Q: The target is a cold-shock protein from Paenibacillus contaminans, and the binder is a nanobody.

Target sequence: MQKVKPKYTGTVTLYLRNRDYGFIRPDDGEVDVFVHYDDLQMTGIMSLRKGDRVAFDVRQDGKKTRAVNVEVS

Starting design: QVQLQESGGGLVQPGGSLRLSCTASESMVNIILIGWYRQISGKERELVARITSDGSTTDYSDSVKGRFTITRDNTKNTVYLQMNSLKRGDTAVYYCNAWLLVGRGAENIWGQGTQVTVSS

Predicted starting complex, target first:
């Protein structure tokens, strides 16, 4: 069974381990997208570093935005 | 609802300086990342500078490194962008942008923008 790949790609621009969140610069977007450690755990990622190439989806819950289904390339 | 108000833009000669301010309508305790983007006419917005909630991490675009300095004064709910050695290529609308932490997600908030024009 082939897995569906996330729709977006980007580069991690910030990750604060002591705060459990970070930001991803989308290749096709203007502003970075927030990512929380809880969502990274869901795909087996323990940490990110500035410069990591990632694939991800964007989840919108009203005004809230976060990256989900994150995969490190 | 948090609102951001920019000020300090204007007309300045090349080599000159300006200081931009961005004031939040409420306490910045939950603003986890705040900074400045700019839009040069005919281009997409680009990051200029940003600073984390505790001031521990700052990021600058390569085009402004060494000339611009971002600082944060939580007692005034304000972030400053000191712009020195301004060049004609710095002419743009400068936008304050903040990420407000809300539970396990975050909301992105833009200011209205302030014009900086570098011209003789």
């Amino acid at each position: 069974m082939q897995k569906v790949k996330p729709k977006y790609t980007g580069t991690v621009t910030l990750y604060l381990r002591n705060r459990d969140y970070g930001f991803i610069r989308p290749d096709d977007g203007e502003v970075d997208v927030f990512v929380h450690y809880d969502d990274l755990q869901m795909t087996g990622i323990m940490s990110l570093r500035k410069g990591d190439r990632v694939a991800f989806d964007v989840r919108q819950d009203g005004k809230k935005t976060r990256a989900v289904n994150v995969e490190v390339s | 609802q948090v609102q951001l108000q920019e000020s300090g833009g204007g007309l300045v000669q090349p080599g000159g300086s300006l200081r931009l301010s961005c004031t939040a309508s409420e306490s910045m305790v939950n603003i986890i990342l705040i900074g400045w983007y700019r839009q040069i006419s005919g281009k997409e917005r680009e990051l200029v500078a940003r600073i984390t909630s505790d001031g521990s991490t700052t990021d600058y675009s390569d085009s402004v490194k060494g000339r611009f300095t971002i600082t944060r004064d939580n007692t005034k709910n304000t972030v400053y962008l000191q712009m020195n050695s301004l060049k004609r290529g710095d002419t743009a609308v400068y936008y304050c942008n903040a990420w407000l932490l809300v539970g396990r997600g975050a909301e992105n908030i833009w200011g209205q923008g302030t014009q900086v024009t570098v011209s003789s």

How does this design sit on the target?

A: Every structure and outcome here comes from prediction, and none is measured. Numbering runs sequentially along each chain rather than by an antibody scheme.

The target offers an aromatic patch on its strands, Y21, F23 and F34, which the binder covers with I32 and L33 of CDR1 and W99, L101 and A106 of CDR3. CDR3 also reaches target D38 and K63 to T65. CDR2 lies by target T13, L14 and R19, and the framework meets the target loop at E30 and V31. Each candidate is made from, and compared with, the best design so far, called the parent.

Q: What does I32→W in CDR1 do?

A: It is predicted to be very harmful. Binder I32 rests against target Y21, F23 and F34, and with tryptophan there, no reliable bound arrangement emerges. The large ring probably cannot fit where isoleucine does. The parent stays.

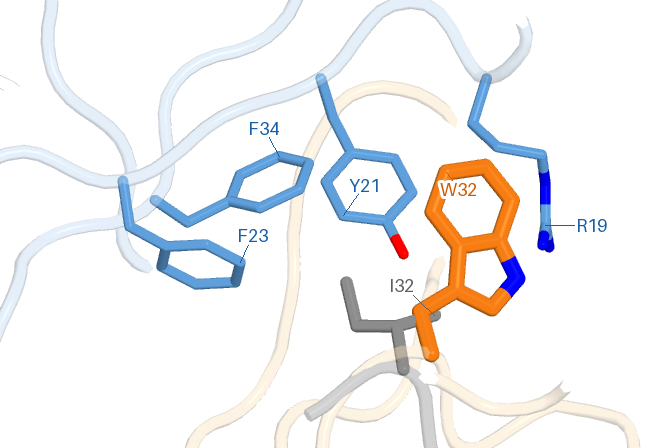
I32→W is shown with target R19, Y21, F23 and F34, the old side chain in gray, the new in orange and the target's residues in blue. Only one of the repeated predictions is pictured each time, with dashes for its possible hydrogen bonds; some don't hold up in repeat predictions, and the text doesn't count them.

Q: How about L33→I in CDR1 with N108→T in CDR3?

A: The pair is predicted to impair binding and is dropped. Isoleucine still meets target F23, while position 108 gives up a marginal touch on target V31. Elsewhere, binder I32 loses target F23, W99 loses target V33, and R45 loses its backbone hydrogen bond to target E30. Isoleucine branches nearer the backbone and may disturb its neighbors, though the two changes cannot be separated here.

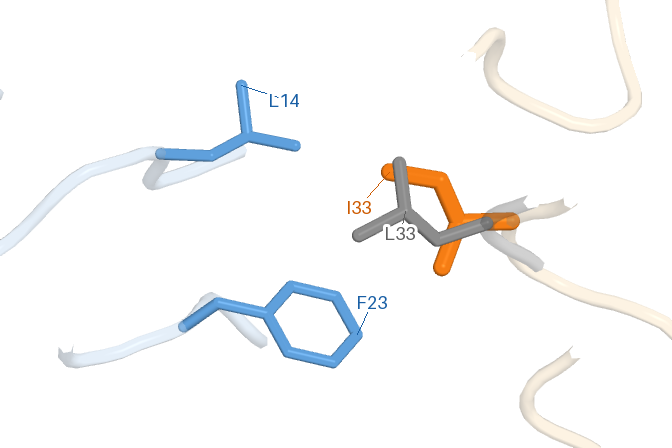
L33→I is shown beside target L14 and F23.

Q: And R50→S in CDR2?

A: That is predicted to be harmless, with no gain, so arginine stays. Binder R50 hydrogen-bonds to target T13 and forms a salt bridge with D32, but sits near the target's positive R25. Serine makes no lasting contact. Other pairings shift: binder D54 loses its salt bridge, while R45 and D59 gain bridges to target E30 and R25. These trades may roughly cancel.

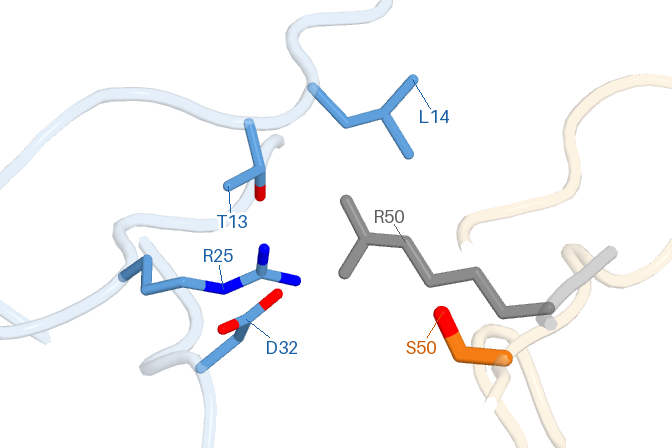
R50→S is shown with target T13, L14, R25 and D32.

Q: What happens with N97→W and E107→W, both in CDR3?

A: They are predicted to impair binding severely, and neither is kept. In the parent, N97 grazes target V31 and E107 lies against target K63 and K64. The candidate has no dependable docked structure, so crowding by the two big rings is only a guess.

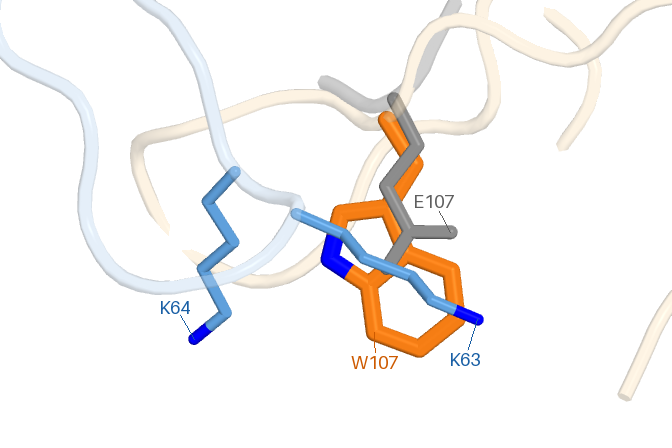
E107→W is shown beside target K63 and K64.

Q: What about L33→V alone?

A: It is predicted to be harmful, so leucine stays. Valine still touches target F23, and binder Y37 even gains a hydrogen bond to the backbone of target D32, so the contacts do not explain the loss. Together with the isoleucine candidate, this suggests that position 33 prefers leucine's shape to a beta-branched one.

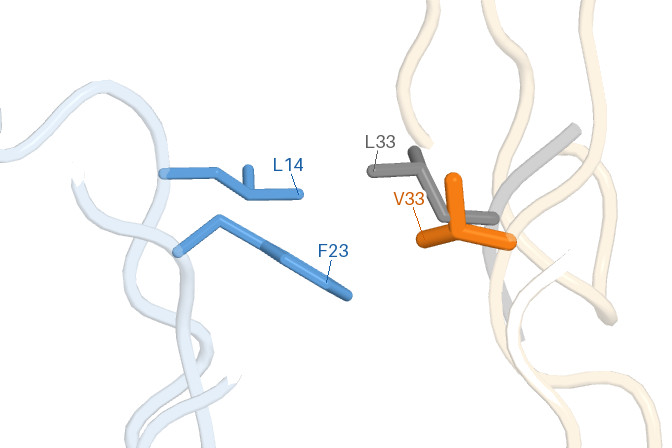
L33→V is shown with target L14 and F23.

Q: How do S53→I in CDR2 and G105→F in CDR3 fare?

A: Together they are predicted to be harmless, leaving the parent in place. Both original residues hardly reach the target. Isoleucine now leans on target R19, and phenylalanine on K64, T65 and R66. However, binder W99 loses target V33 and T65, and binder R104 comes near the target's like-charged R66, which may offset the added packing.

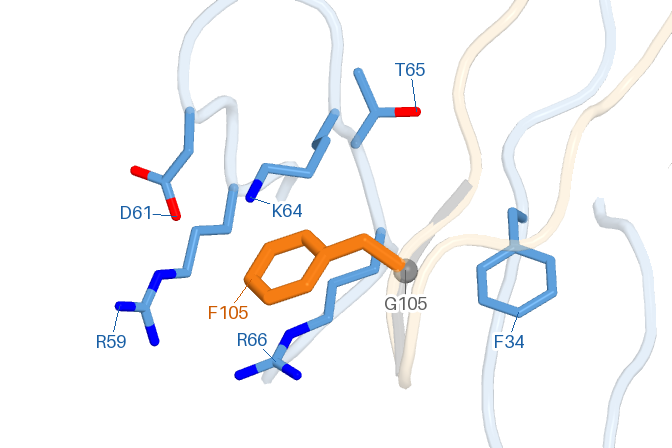
G105→F is shown with target F34, R59, D61, K64, T65 and R66.

Q: What of W99→Q with R104→K in CDR3?

A: This candidate is predicted to improve binding and becomes the parent. Tryptophan lies against target F23, V33, F34 and T65. Glutamine keeps only F23 of these, but its amide hydrogen-bonds to the backbone of target D32. Lysine preserves the salt bridge to target D38 and adds contact with H36, while binder R45 trades its backbone hydrogen bond to target E30 for a salt bridge. A polar group may suit the rim of the aromatic patch, but neither change can claim the gain alone.

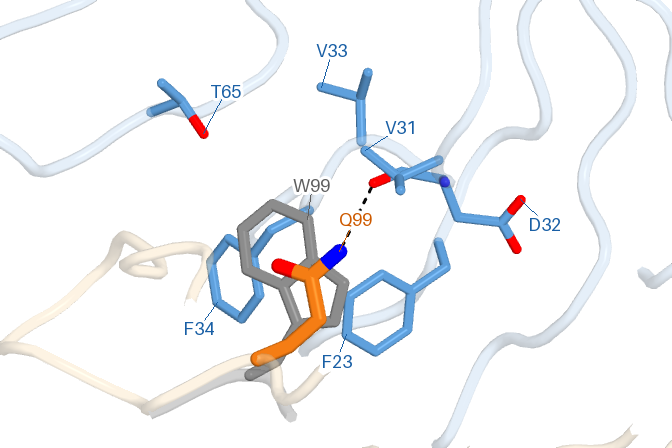
W99→Q is shown with target F23, V31, D32, V33, F34 and T65.

Q: And G105→S with E107→L in the same loop?

A: These are predicted to be harmless, and are not carried forward. Where glycine only brushes the target, serine meets K64 and hydrogen-bonds to R66. Leucine touches target K63 as glutamate does, suggesting that the negative charge is dispensable. Binder A106 loses a backbone hydrogen bond to target T65.

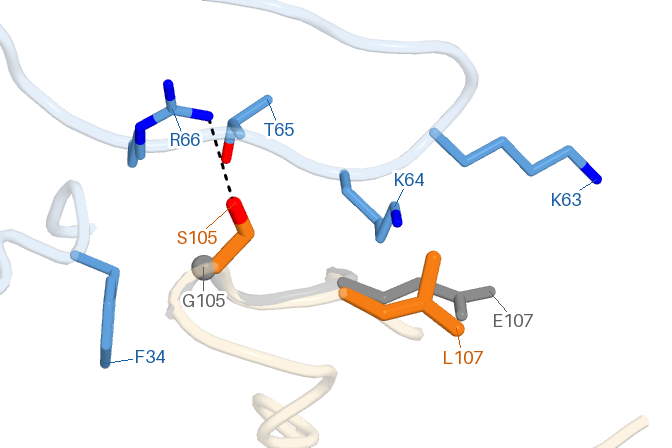
G105→S and E107→L are shown with target F34, K63, K64, T65 and R66.

Q: What does G105→I do by itself?

A: It is predicted to be very harmful and is discarded. Isoleucine adds packing against target K64, T65 and R66, and binder N108 gains a backbone bond to target K63. Yet binder V102 loses target K64, and A106 loses a backbone hydrogen bond to target T65. Size alone is a poor explanation, since the phenylalanine candidate is tolerated. Branching next to the backbone may distort the loop.

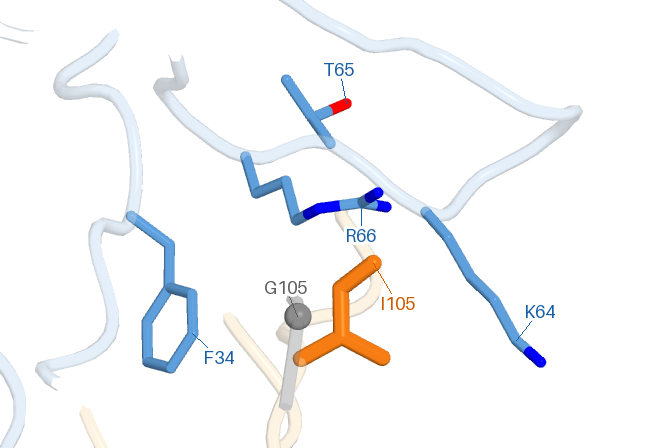
G105→I is shown beside target F34, K64, T65 and R66.

Q: How about T52→I and D54→L in CDR2?

A: The combination is predicted to be harmless, and the parent stands. Isoleucine firms up a faint contact with target L14, while leucine gives up the salt bridge to target R19. Either the effects balance or neither matters much.

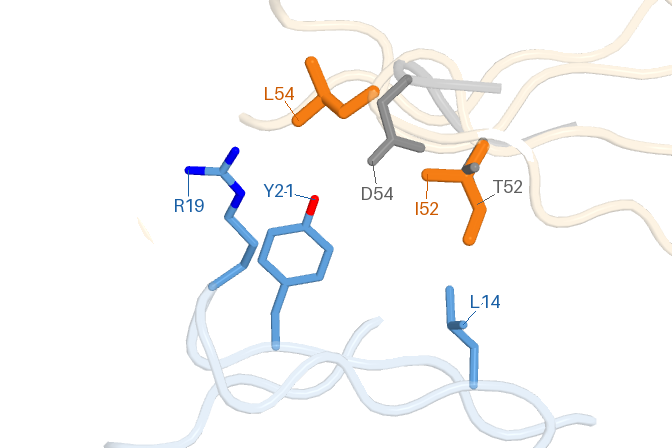
T52→I and D54→L are shown with target L14, R19 and Y21.

Q: What comes of R50→Y in CDR2 with Q99→L in CDR3?

A: They are predicted to impair binding greatly, so both are dropped. Tyrosine only skims target T13 and D32, where arginine makes polar bonds. Leucine keeps target F23, but its side chain cannot hydrogen-bond to the D32 backbone. Since serine is tolerated at 50, the likelier causes are tyrosine's bulk, the loss of glutamine's amide, or both.

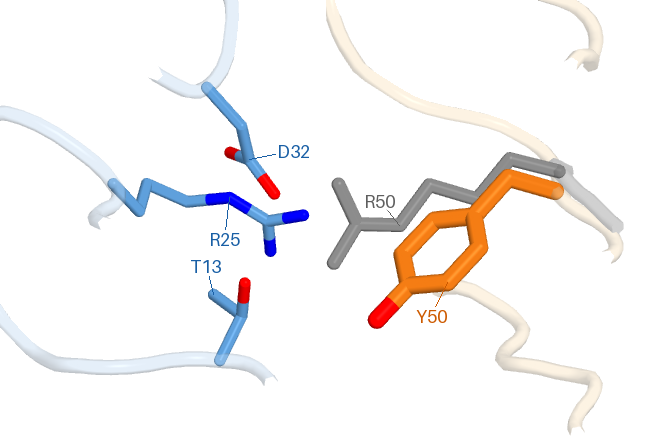
R50→Y is shown beside target T13, R25 and D32.

Q: And D54→W in CDR2?

A: It is predicted to be harmless, but is not adopted. The salt bridge to target R19 gives way to a ring lying against L16 and R19. This edge of the interface appears to accept quite different chemistries.

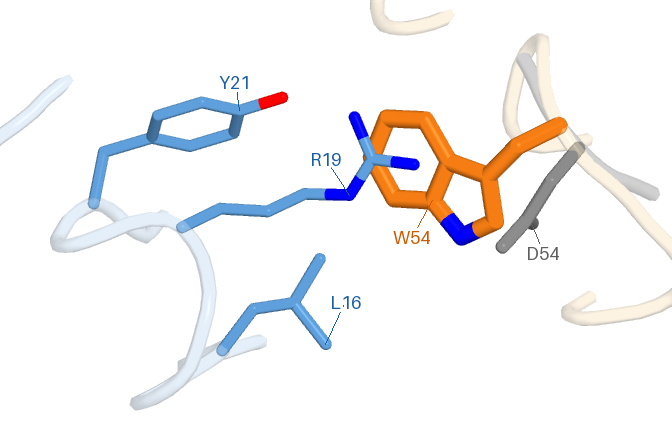
D54→W is shown with target L16, R19 and Y21.

Q: What about A106→T in CDR3?

A: This change is predicted to be helpful and joins the parent. Like alanine, threonine rests on target F34 and pairs backbone to backbone with T65, though a further hydrogen bond to T65 disappears. The contacts do not account for the gain; the slightly larger side chain may fill the space beside F34 better.

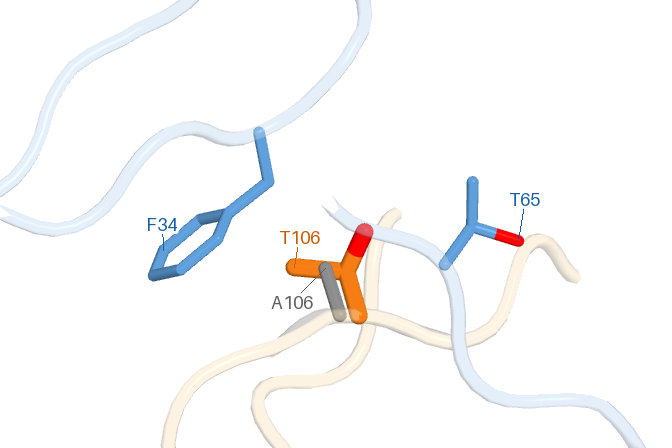
A106→T is shown beside target F34 and T65.

Q: How do R50→K and D59→Y in CDR2 fare?

A: The pair is predicted to be harmful and is set aside. Lysine keeps the charge but loses arginine's bonds to target T13 and D32. Tyrosine removes the salt bridge that binder D59 makes with target R25 in this parent. The tolerated R50→S candidate has that bridge, so losing the polar links at both positions may be the problem.

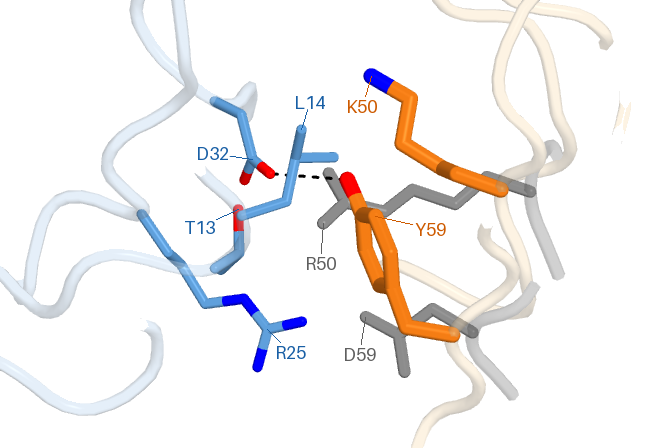
R50→K and D59→Y are shown with target T13, L14, R25 and D32.

Q: What of D54→G in CDR2 with E107→D in CDR3?

A: This candidate is predicted to impair binding, so the parent stays. Position 54 has no stable target contact in either design. Aspartate at 107 keeps target K63 and adds a hydrogen bond to the K64 backbone. The contacts leave the result unexplained, although glycine might loosen CDR2.

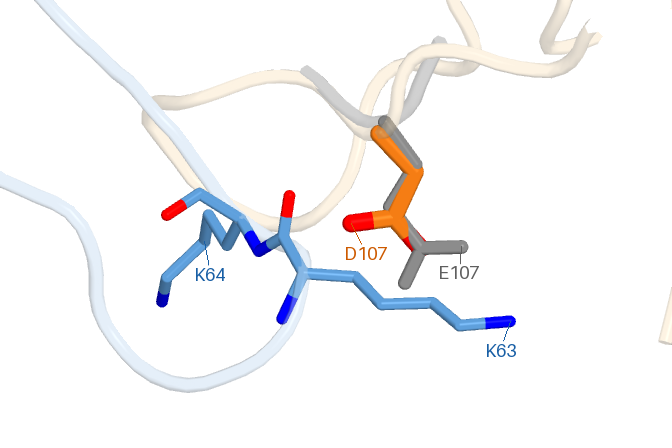
E107→D is shown beside target K63 and K64.

Q: And G105→S with N108→V in CDR3?

A: Together they are predicted to improve binding, and both are carried forward. Serine turns a glancing contact with target K64 into steady packing, while valine, like asparagine, merely grazes target V31. The earlier serine candidate, with another partner change and parent, shows no gain, so serine alone cannot take the credit.

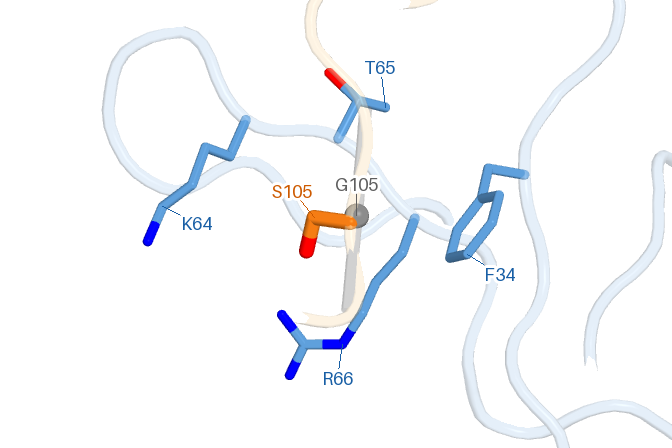
G105→S is shown with target F34, K64, T65 and R66.

Q: What happens with Q99→D and K104→P in CDR3?

A: They are predicted to be very harmful and are not kept. Aspartate still touches target F23 but loses the hydrogen bond to the D32 backbone, and it puts a negative charge near an acidic loop. Proline loses the salt bridge to target D38 and most of the contact with H36, and may constrain CDR3. Binder D59 also loses its bridge to target R25. Either change could be responsible.

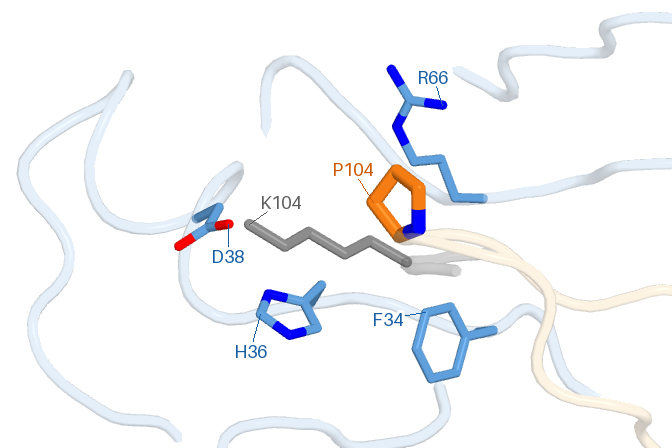
K104→P is shown with target F34, H36, D38 and R66.

Q: How about I32→K in CDR1 with S105→R in CDR3?

A: The pair is predicted to impair binding severely, and the parent stays. Lysine keeps target Y21 but loses F23 and F34, whose nonpolar faces probably suit isoleucine better. Arginine reaches beyond target K64 to T65 and R66 and forms a salt bridge with D61, but R66 shares its charge. Uncovering the aromatic patch is a plausible cause, though it is not isolated.

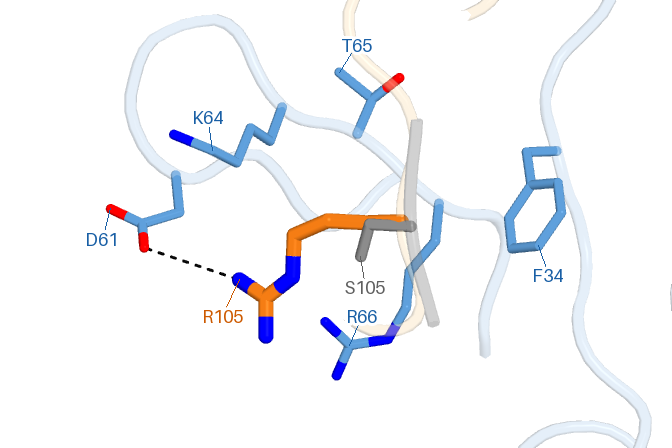
S105→R is shown with target F34, D61, K64, T65 and R66.

Q: Which design comes out best overall?

A: The one carrying W99→Q, R104→K, G105→S, A106→T and N108→V. Together these are predicted to improve binding greatly over the start, and the interface is modelled with confidence.

Final design: QVQLQESGGGLVQPGGSLRLSCTASESMVNIILIGWYRQISGKERELVARITSDGSTTDYSDSVKGRFTITRDNTKNTVYLQMNSLKRGDTAVYYCNAQLLVGKSTEVIWGQGTQVTVSS

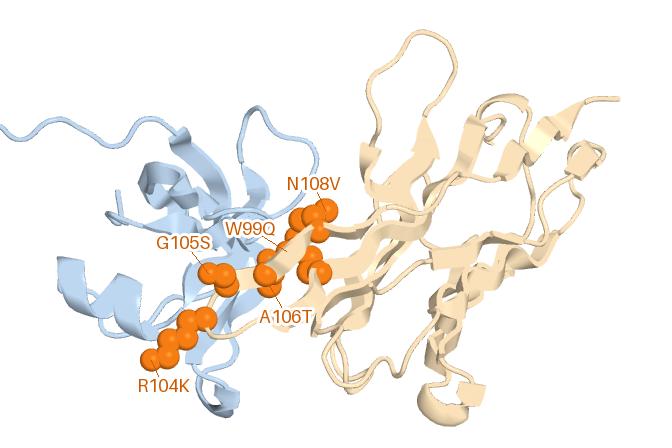
The whole final complex is shown with the target in pale blue, the binder in pale orange and the side chains that differ from the start as orange spheres.

Q: So what does this target want from a binder?

A: The predictions favor moderately sized side chains over the target's Y21, F23 and F34: nonpolar I32, L33 and L101, with threonine at 106, whose backbone pairs with target T65. Around that patch they favor matched polar groups, with binder Q99 bonding to the backbone of target D32, and binder K104, R45 and D59 pairing with target D38, E30 and R25 respectively. Framework Y37 and W110 cover target V31, while binder V102, a small S105 and E107 lie along target K64.

They disfavor tryptophan at binder position 32, beta-branching at 33 and isoleucine at 105. Candidates that put a charge at 32 or remove the polar links at 59, 99 or 104 also fare worse, though that evidence comes from paired changes. Positions 52 to 54 accept larger nonpolar residues without gain. Extra contacts alone do not reliably improve predicted binding; fit over the aromatic patch and its polar rim appears to matter more.